# Reading a nanobody interface on a YCII-related protein

The target is a YCII-related domain-containing protein from Actinomycetes. Its site combines a stretch of β-sheet, the flanking helices, and loops bearing charged residues. The binder is a nanobody, which approaches mainly through its CDR3 loop.

Target sequence: MAKYVLLKHYRGAPAGVNDVPMEQWSERDVADHLQYMEDFAERLRESGEFVDSLALSDRGTFVRYDGVGRPPLTDSAALDAKDLVAGWMIIDVADHDRALELAAELSAEPGKDGEPIHEWLELRPVLG

Starting nanobody: QWQLVESGGGLVQAGGSLRLSCTASGFTISKFDLGWYRQTAGNEREWVALIESSGITTYADSVKGRFTISRDNAKNTVYLQMNSLKPEDTAVYYCTAERAVRGYDVLKYWGQGTPVTVSS

Here is the predicted structure of the unmutated complex.
């Protein structure tokens, strides 16, 4: 068994096939998207492959220690950063091929008119 | 059908004030974090202010002390009170509503924008 993190980015590499912003999705499109995501996570829980997941805001703050008795230094994350993480899911799977299958299945999540989004997801092995 | 509709933009003299409103339809805002972003021509949208579903507010450094975000869940509306306006505040202002879904993805709605021009 091996653990991987699936990373979704706010900007990332754009999908060339179904690159329709969520603002343009119907209520049915959003509902179908949410159902797919729930079904996906539930299947992984049943198989024991789901570990955890979180969604993240685009309002990141970089923080740096600035010395004893000094307030921390801060800086805002750029909204246009290609690697700005929107969410992550940790999976525990038999091998790398299984991780790729799950990532591809998640990338096929429905968007506008129920068509697969084809979004790029970053798959990164967990060290250890 | 869900929508976010901004209003209250316009032309104002430097040092003046405007109050922007954004009303949601097709969903209720009570569980959403609400925000304002702004965009100048040729640039990416920049975050301005946020009010969490809990009522906690945060602001970009450039607007702290001048802008106040508030929400009225009963009217399904978020507000941005903009005081001491500067020419640098000239932009199209967008409201947003966002929440986490399934602990992994973000459901985020955007308004169409309302232009604000601050003349010197």

Numbering runs sequentially along each chain and follows no antibody scheme. Every structure and outcome here is a computed prediction, and none has been measured. Each design modifies the baseline, meaning the best design so far, and is compared with it.

## 1. Leu107→Gly

With Leu107→Gly, the modelled complex seems far more loosely bound. In the baseline, this CDR3 leucine rests against target Met22, whereas the variant cannot be placed reliably. Glycine removes a hydrophobic side chain and frees the backbone, and either effect could explain the loss.

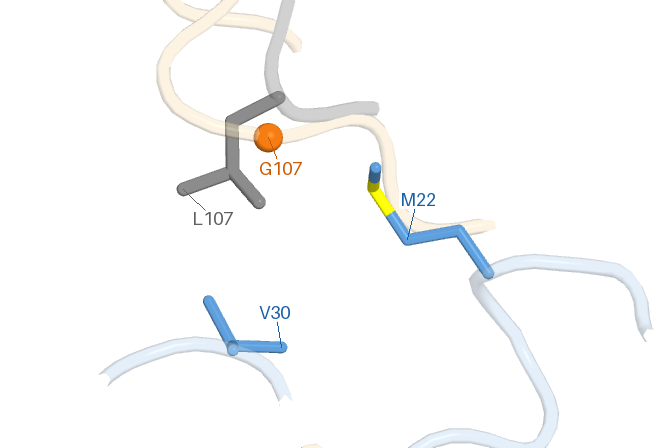
Leu107→Gly, overlaid on the earlier pose, with the old side chain gray, the new residue orange, and target Met22 and Val30 blue. Dashes in these pictures mark polar contacts in a single prediction; some don't hold up in repeat predictions, and the text doesn't count them.

## 2. Gly26→Tyr

Following Gly26→Tyr, predicted affinity is maintained. This CDR1 position only grazes target Glu27, with or without the ring. Elsewhere, binder Asp105 gains packing against target Lys8 while binder Trp110 loses it against target Glu23. The swap is not kept.

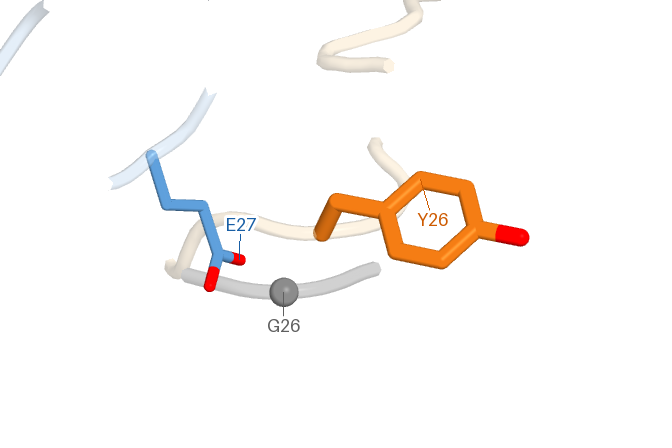
Gly26→Tyr beside target Glu27.

## 3. Val106→Glu

As for Val106→Glu, the nanobody is predicted to bind worse. The CDR3 valine lightly touches target Tyr10, Met22, Ala55, Leu56 and Ala86. The variant has no dependable pose, but a carboxylate is probably costly to bury among such largely nonpolar neighbours. Valine stays.

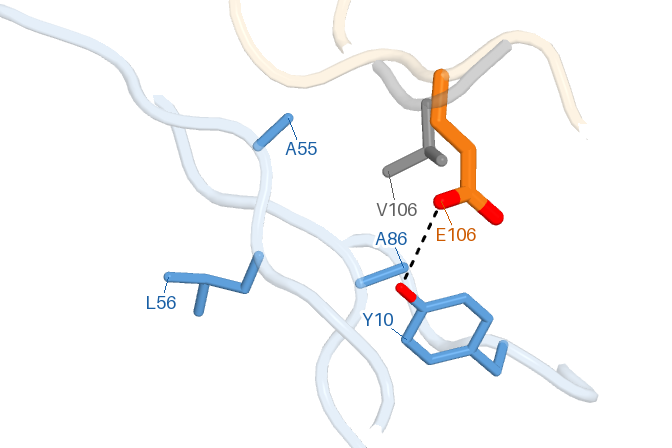
Val106→Glu among target Tyr10, Ala55, Leu56 and Ala86.

## 4. Glu98→Leu

Glu98→Leu raises predicted affinity relative to the baseline. The glutamate, at the start of CDR3, forms a salt bridge with target Arg59. Leucine gives that up and packs against target Tyr10, Ser57 and Asp58. Among other shifts, binder Lys108 no longer sits near the like charge of target Arg59.

A salt bridge must pay for stripping water from its charges, so nonpolar packing may be the better bargain here. Leu98 enters the baseline.

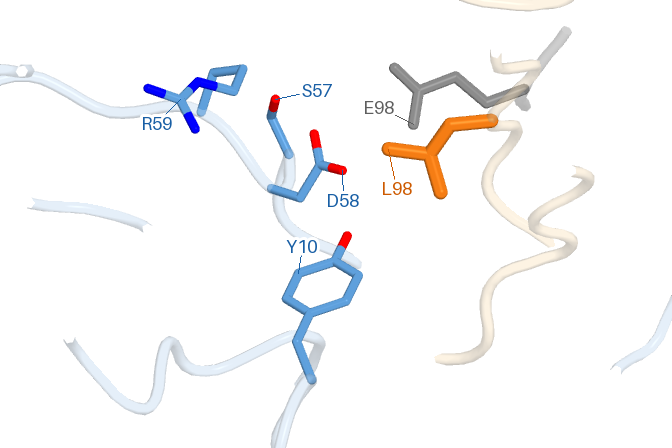
Glu98→Leu with target Tyr10, Ser57, Asp58 and Arg59.

## 5. Gly26→Ala

The prediction places Gly26→Ala level with the baseline. Alanine merely brushes target Glu27, as glycine and tyrosine do, which suggests that this position is too peripheral to matter much. Glycine remains.

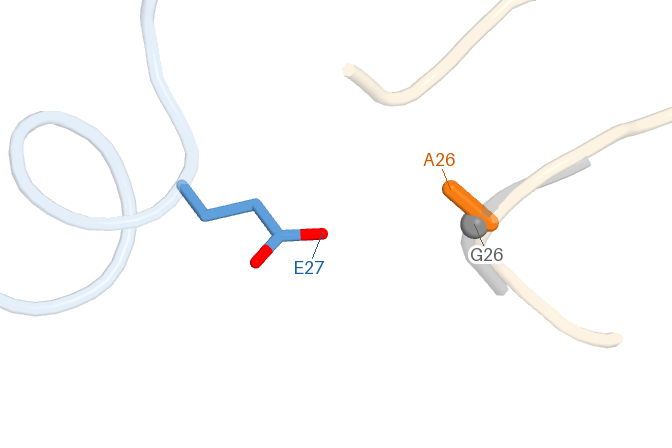
Gly26→Ala near target Glu27.

## 6. Val106→Ile

The Val106→Ile variant is expected to bind about as well as the baseline. Its extra carbon turns light contact with target Ala55 and Ala86 into real packing, though without a clear benefit. A slightly larger nonpolar side chain appears acceptable, but it is not carried forward.

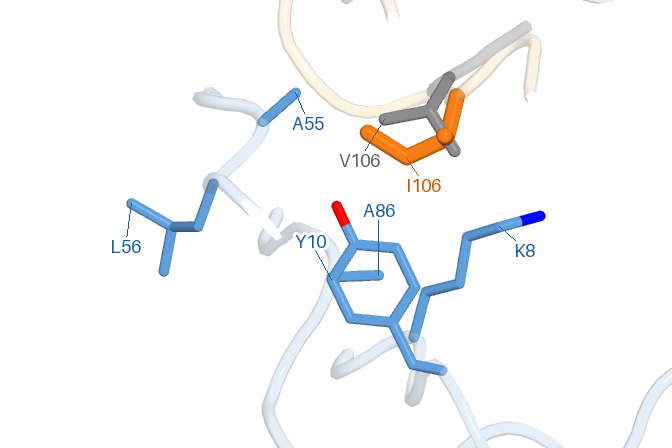
Val106→Ile with target Lys8, Tyr10, Ala55, Leu56 and Ala86.

## 7. Ala100→Ile + Tyr104→Asn

With Ala100→Ile + Tyr104→Asn, the modelled complex seems much more loosely bound. In the baseline's CDR3, Ala100 just reaches target Ala55, while Tyr104 lies in a pocket formed by target Met37, Trp88, Met89 and Leu106.

The variant yields no trustworthy pose. Isoleucine may crowd the loop, and small, polar asparagine may leave the hydrophobic pocket unfilled, but this design cannot separate the two effects. Both swaps are dropped.

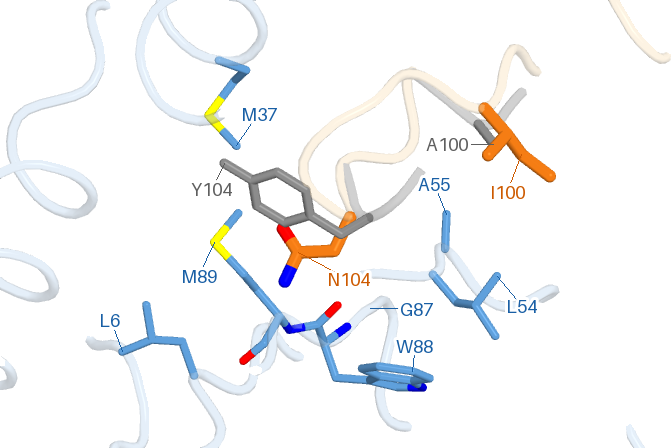
Ala100→Ile + Tyr104→Asn, with target residues including Met37, Ala55, Trp88 and Met89.

## 8. Leu50→Asp + Asp105→Phe

Following Leu50→Asp + Asp105→Phe, predicted affinity decreases. In CDR2, position 50 exchanges packing against target Arg59 for a salt bridge to it. In CDR3, Asp105 has a salt bridge to target Lys8 and a hydrogen bond to target His33. Phenylalanine makes neither, and lies against target Met22, His33 and Leu34.

Losing those polar bonds plausibly outweighs the new contacts, although the swap at 50 may also contribute. The baseline stands.

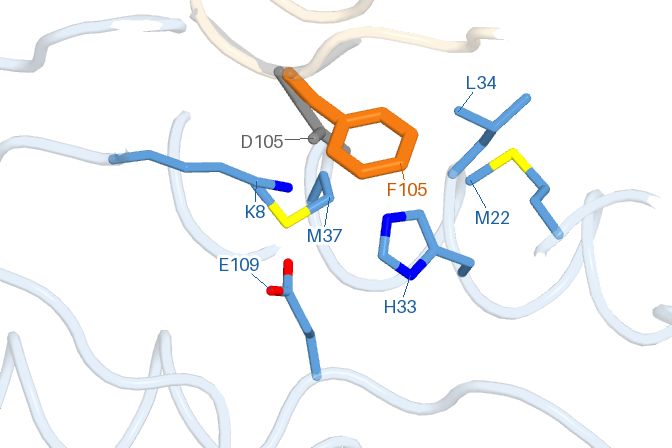
Asp105→Phe with target Lys8, Met22, His33, Leu34, Met37 and Glu109.

## 9. Ala100→Met

Ala100→Met sharply lowers predicted affinity. Alanine makes only glancing contact with target Ala55, yet with methionine no convincing bound arrangement emerges. A residue with little contact may still need to be small for its loop to fit. Alanine stays, and the result cautions against blaming design 7 on Asn104 alone.

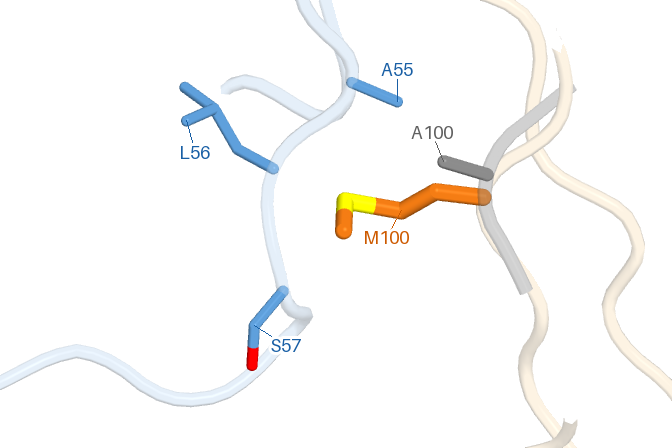
Ala100→Met beside target Ala55, Leu56 and Ser57.

## 10. Tyr104→Met + Tyr109→Phe

The prediction places Tyr104→Met + Tyr109→Phe above the baseline. Met104 retains contact with target Trp88, Met89 and Leu106, loses target Met37, and adds target Leu6, Lys8 and Gly87. At the end of CDR3, either ring at 109 leans on target Met22 and Glu23.

Flexible methionine may follow the pocket's shape more closely, but neither swap is tested alone. Both join the baseline.

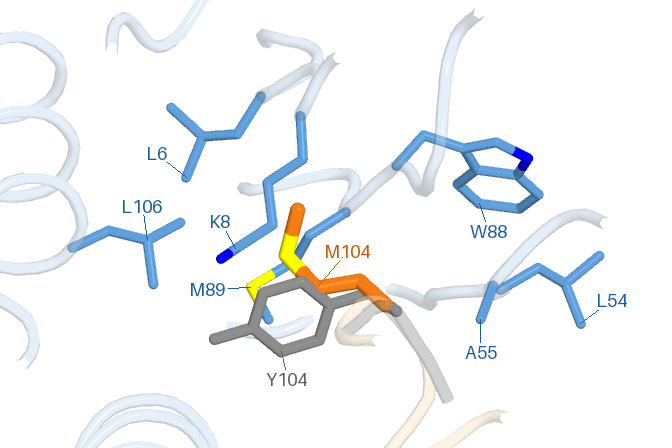
Tyr104→Met, with target residues including Leu6, Lys8, Trp88, Met89 and Leu106.

## 11. Val106→Phe

The Val106→Phe variant is expected to bind about as tightly as the baseline. Valine now packs against target Tyr10, and phenylalanine adds target Ala86. Taken with isoleucine and glutamate, this suggests that nonpolar character matters more here than size. Valine is retained.

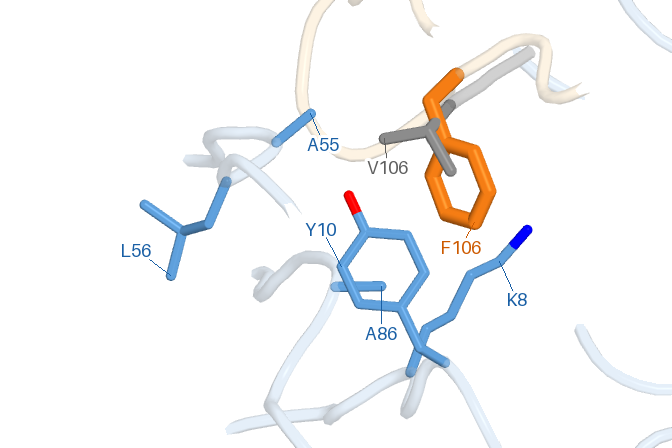
Val106→Phe among target Lys8, Tyr10, Ala55, Leu56 and Ala86.

## 12. Arg102→Tyr

With Arg102→Tyr, the modelled complex seems just as tightly bound. This CDR3 arginine lies against Met37 and Glu38 on a target helix. Tyrosine contacts target Leu34 and Glu38, while binder Val106 loses its packing against target Tyr10. The positive charge appears dispensable, but the baseline is unchanged.

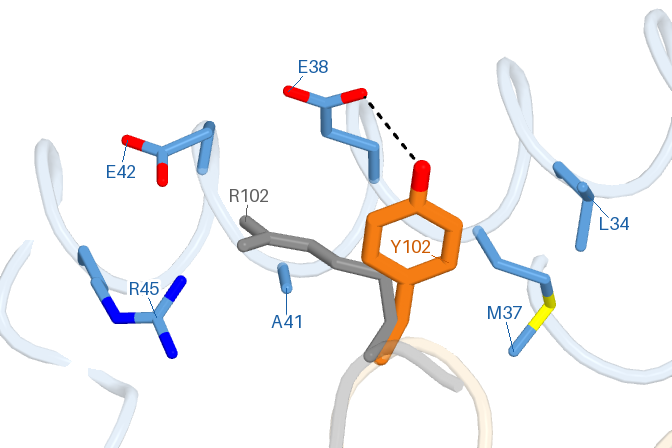
Arg102→Tyr, with target residues including Leu34, Met37 and Glu38.

## 13. Leu98→Tyr

Following Leu98→Tyr, predicted affinity falls steeply. Tyrosine touches target Asp58 and hydrogen-bonds to it, but loses leucine's packing against target Tyr10 and Ser57. The rigid ring probably fits this space poorly, and the new hydrogen bond does not seem to compensate. Leucine stays.

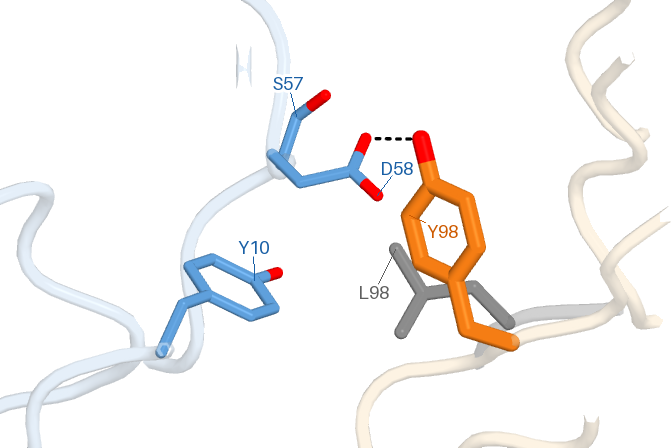
Leu98→Tyr beside target Tyr10, Ser57 and Asp58.

## 14. Arg102→Ala

As for Arg102→Ala, the nanobody is predicted to bind better. Alanine keeps contact with target Met37 and gives up target Glu38, so the contacts alone do not explain the gain. Perhaps it avoids a cost of immobilizing a large side chain, which both arginine and tyrosine would pay. Ala102 enters the baseline.

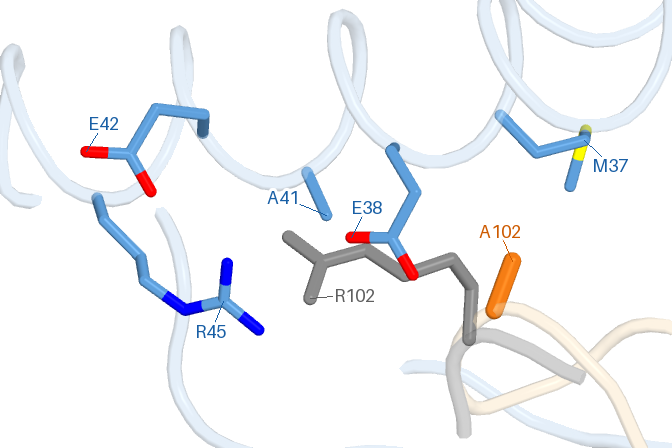
Arg102→Ala with target Met37, Glu38, Ala41, Glu42 and Arg45.

## 15. Thr58→Asn + Met104→Phe

Thr58→Asn + Met104→Phe roughly matches the baseline in predicted affinity. In CDR2, Thr58 has no consistent partner, and asparagine only skims target Thr61. Phe104 keeps contact with target Lys8, Met89 and Leu106, trading target Gly87 and Trp88 for Met37 and Ser53.

Binder Gly103 gains backbone hydrogen bonds to target Ser53 and Leu54, while the losses include the salt bridge from binder Glu44 to target Arg11. These changes may offset one another. Neither swap is kept.

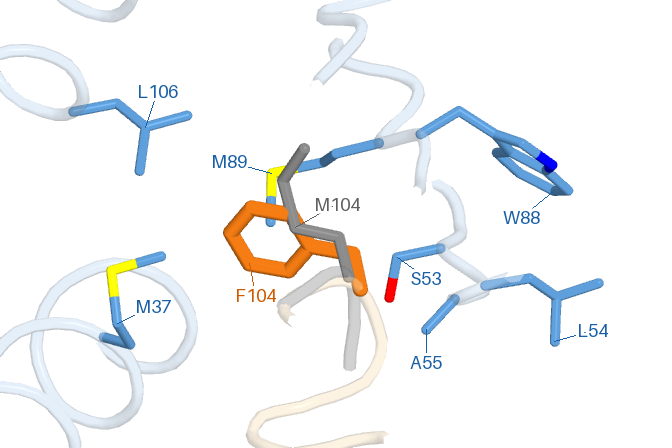
Met104→Phe, with target residues including Met37, Ser53, Trp88, Met89 and Leu106.

## The resulting nanobody

The best of the series is design 14, which carries Glu98→Leu + Arg102→Ala + Tyr104→Met + Tyr109→Phe. It is predicted to bind far better than the starting nanobody, although confidence in its modelled interface is only moderate.

Final nanobody: QWQLVESGGGLVQAGGSLRLSCTASGFTISKFDLGWYRQTAGNEREWVALIESSGITTYADSVKGRFTISRDNAKNTVYLQMNSLKPEDTAVYYCTALRAVAGMDVLKFWGQGTPVTVSS

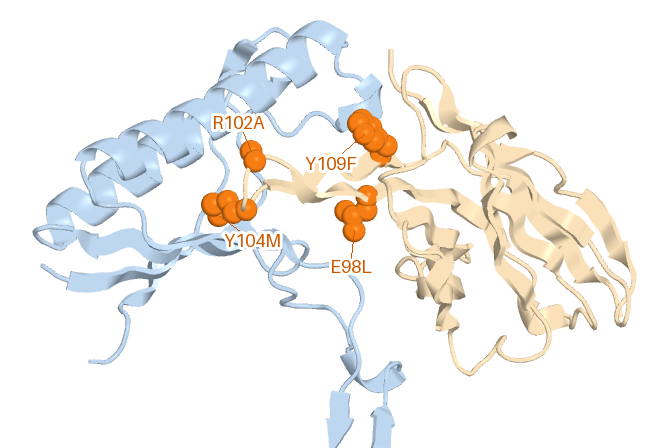
The whole final complex, with the target pale blue, the binder pale orange, and side chains that differ from the start as orange spheres.

## What this target wants from a binder

The predictions favor a largely nonpolar CDR3 whose side chains match the space available. On the binder, that means leucine at 98, alanine at 100 and 102, and leucine at 107 against target Met22. Position 104 suits a sizeable hydrophobic residue in the pocket around target Trp88, Met89 and Leu106, and the best design pairs methionine there with phenylalanine at 109. Binder position 106 accepts valine, isoleucine or phenylalanine, while position 26 seems indifferent to the swaps tried.

Polar contacts frame this core in the favored model. Binder Asp105 engages target Lys8 and His33, the backbone of binder Gly103 bonds to that of target Ala55, and binder Tyr37 and Lys108 meet target Asp58. None of these binder residues is varied on its own.

The predictions disfavor bulk at binder position 100, glycine at 107, glutamate at 106, tyrosine or glutamate at 98, and the combination of Asp50 with Phe105.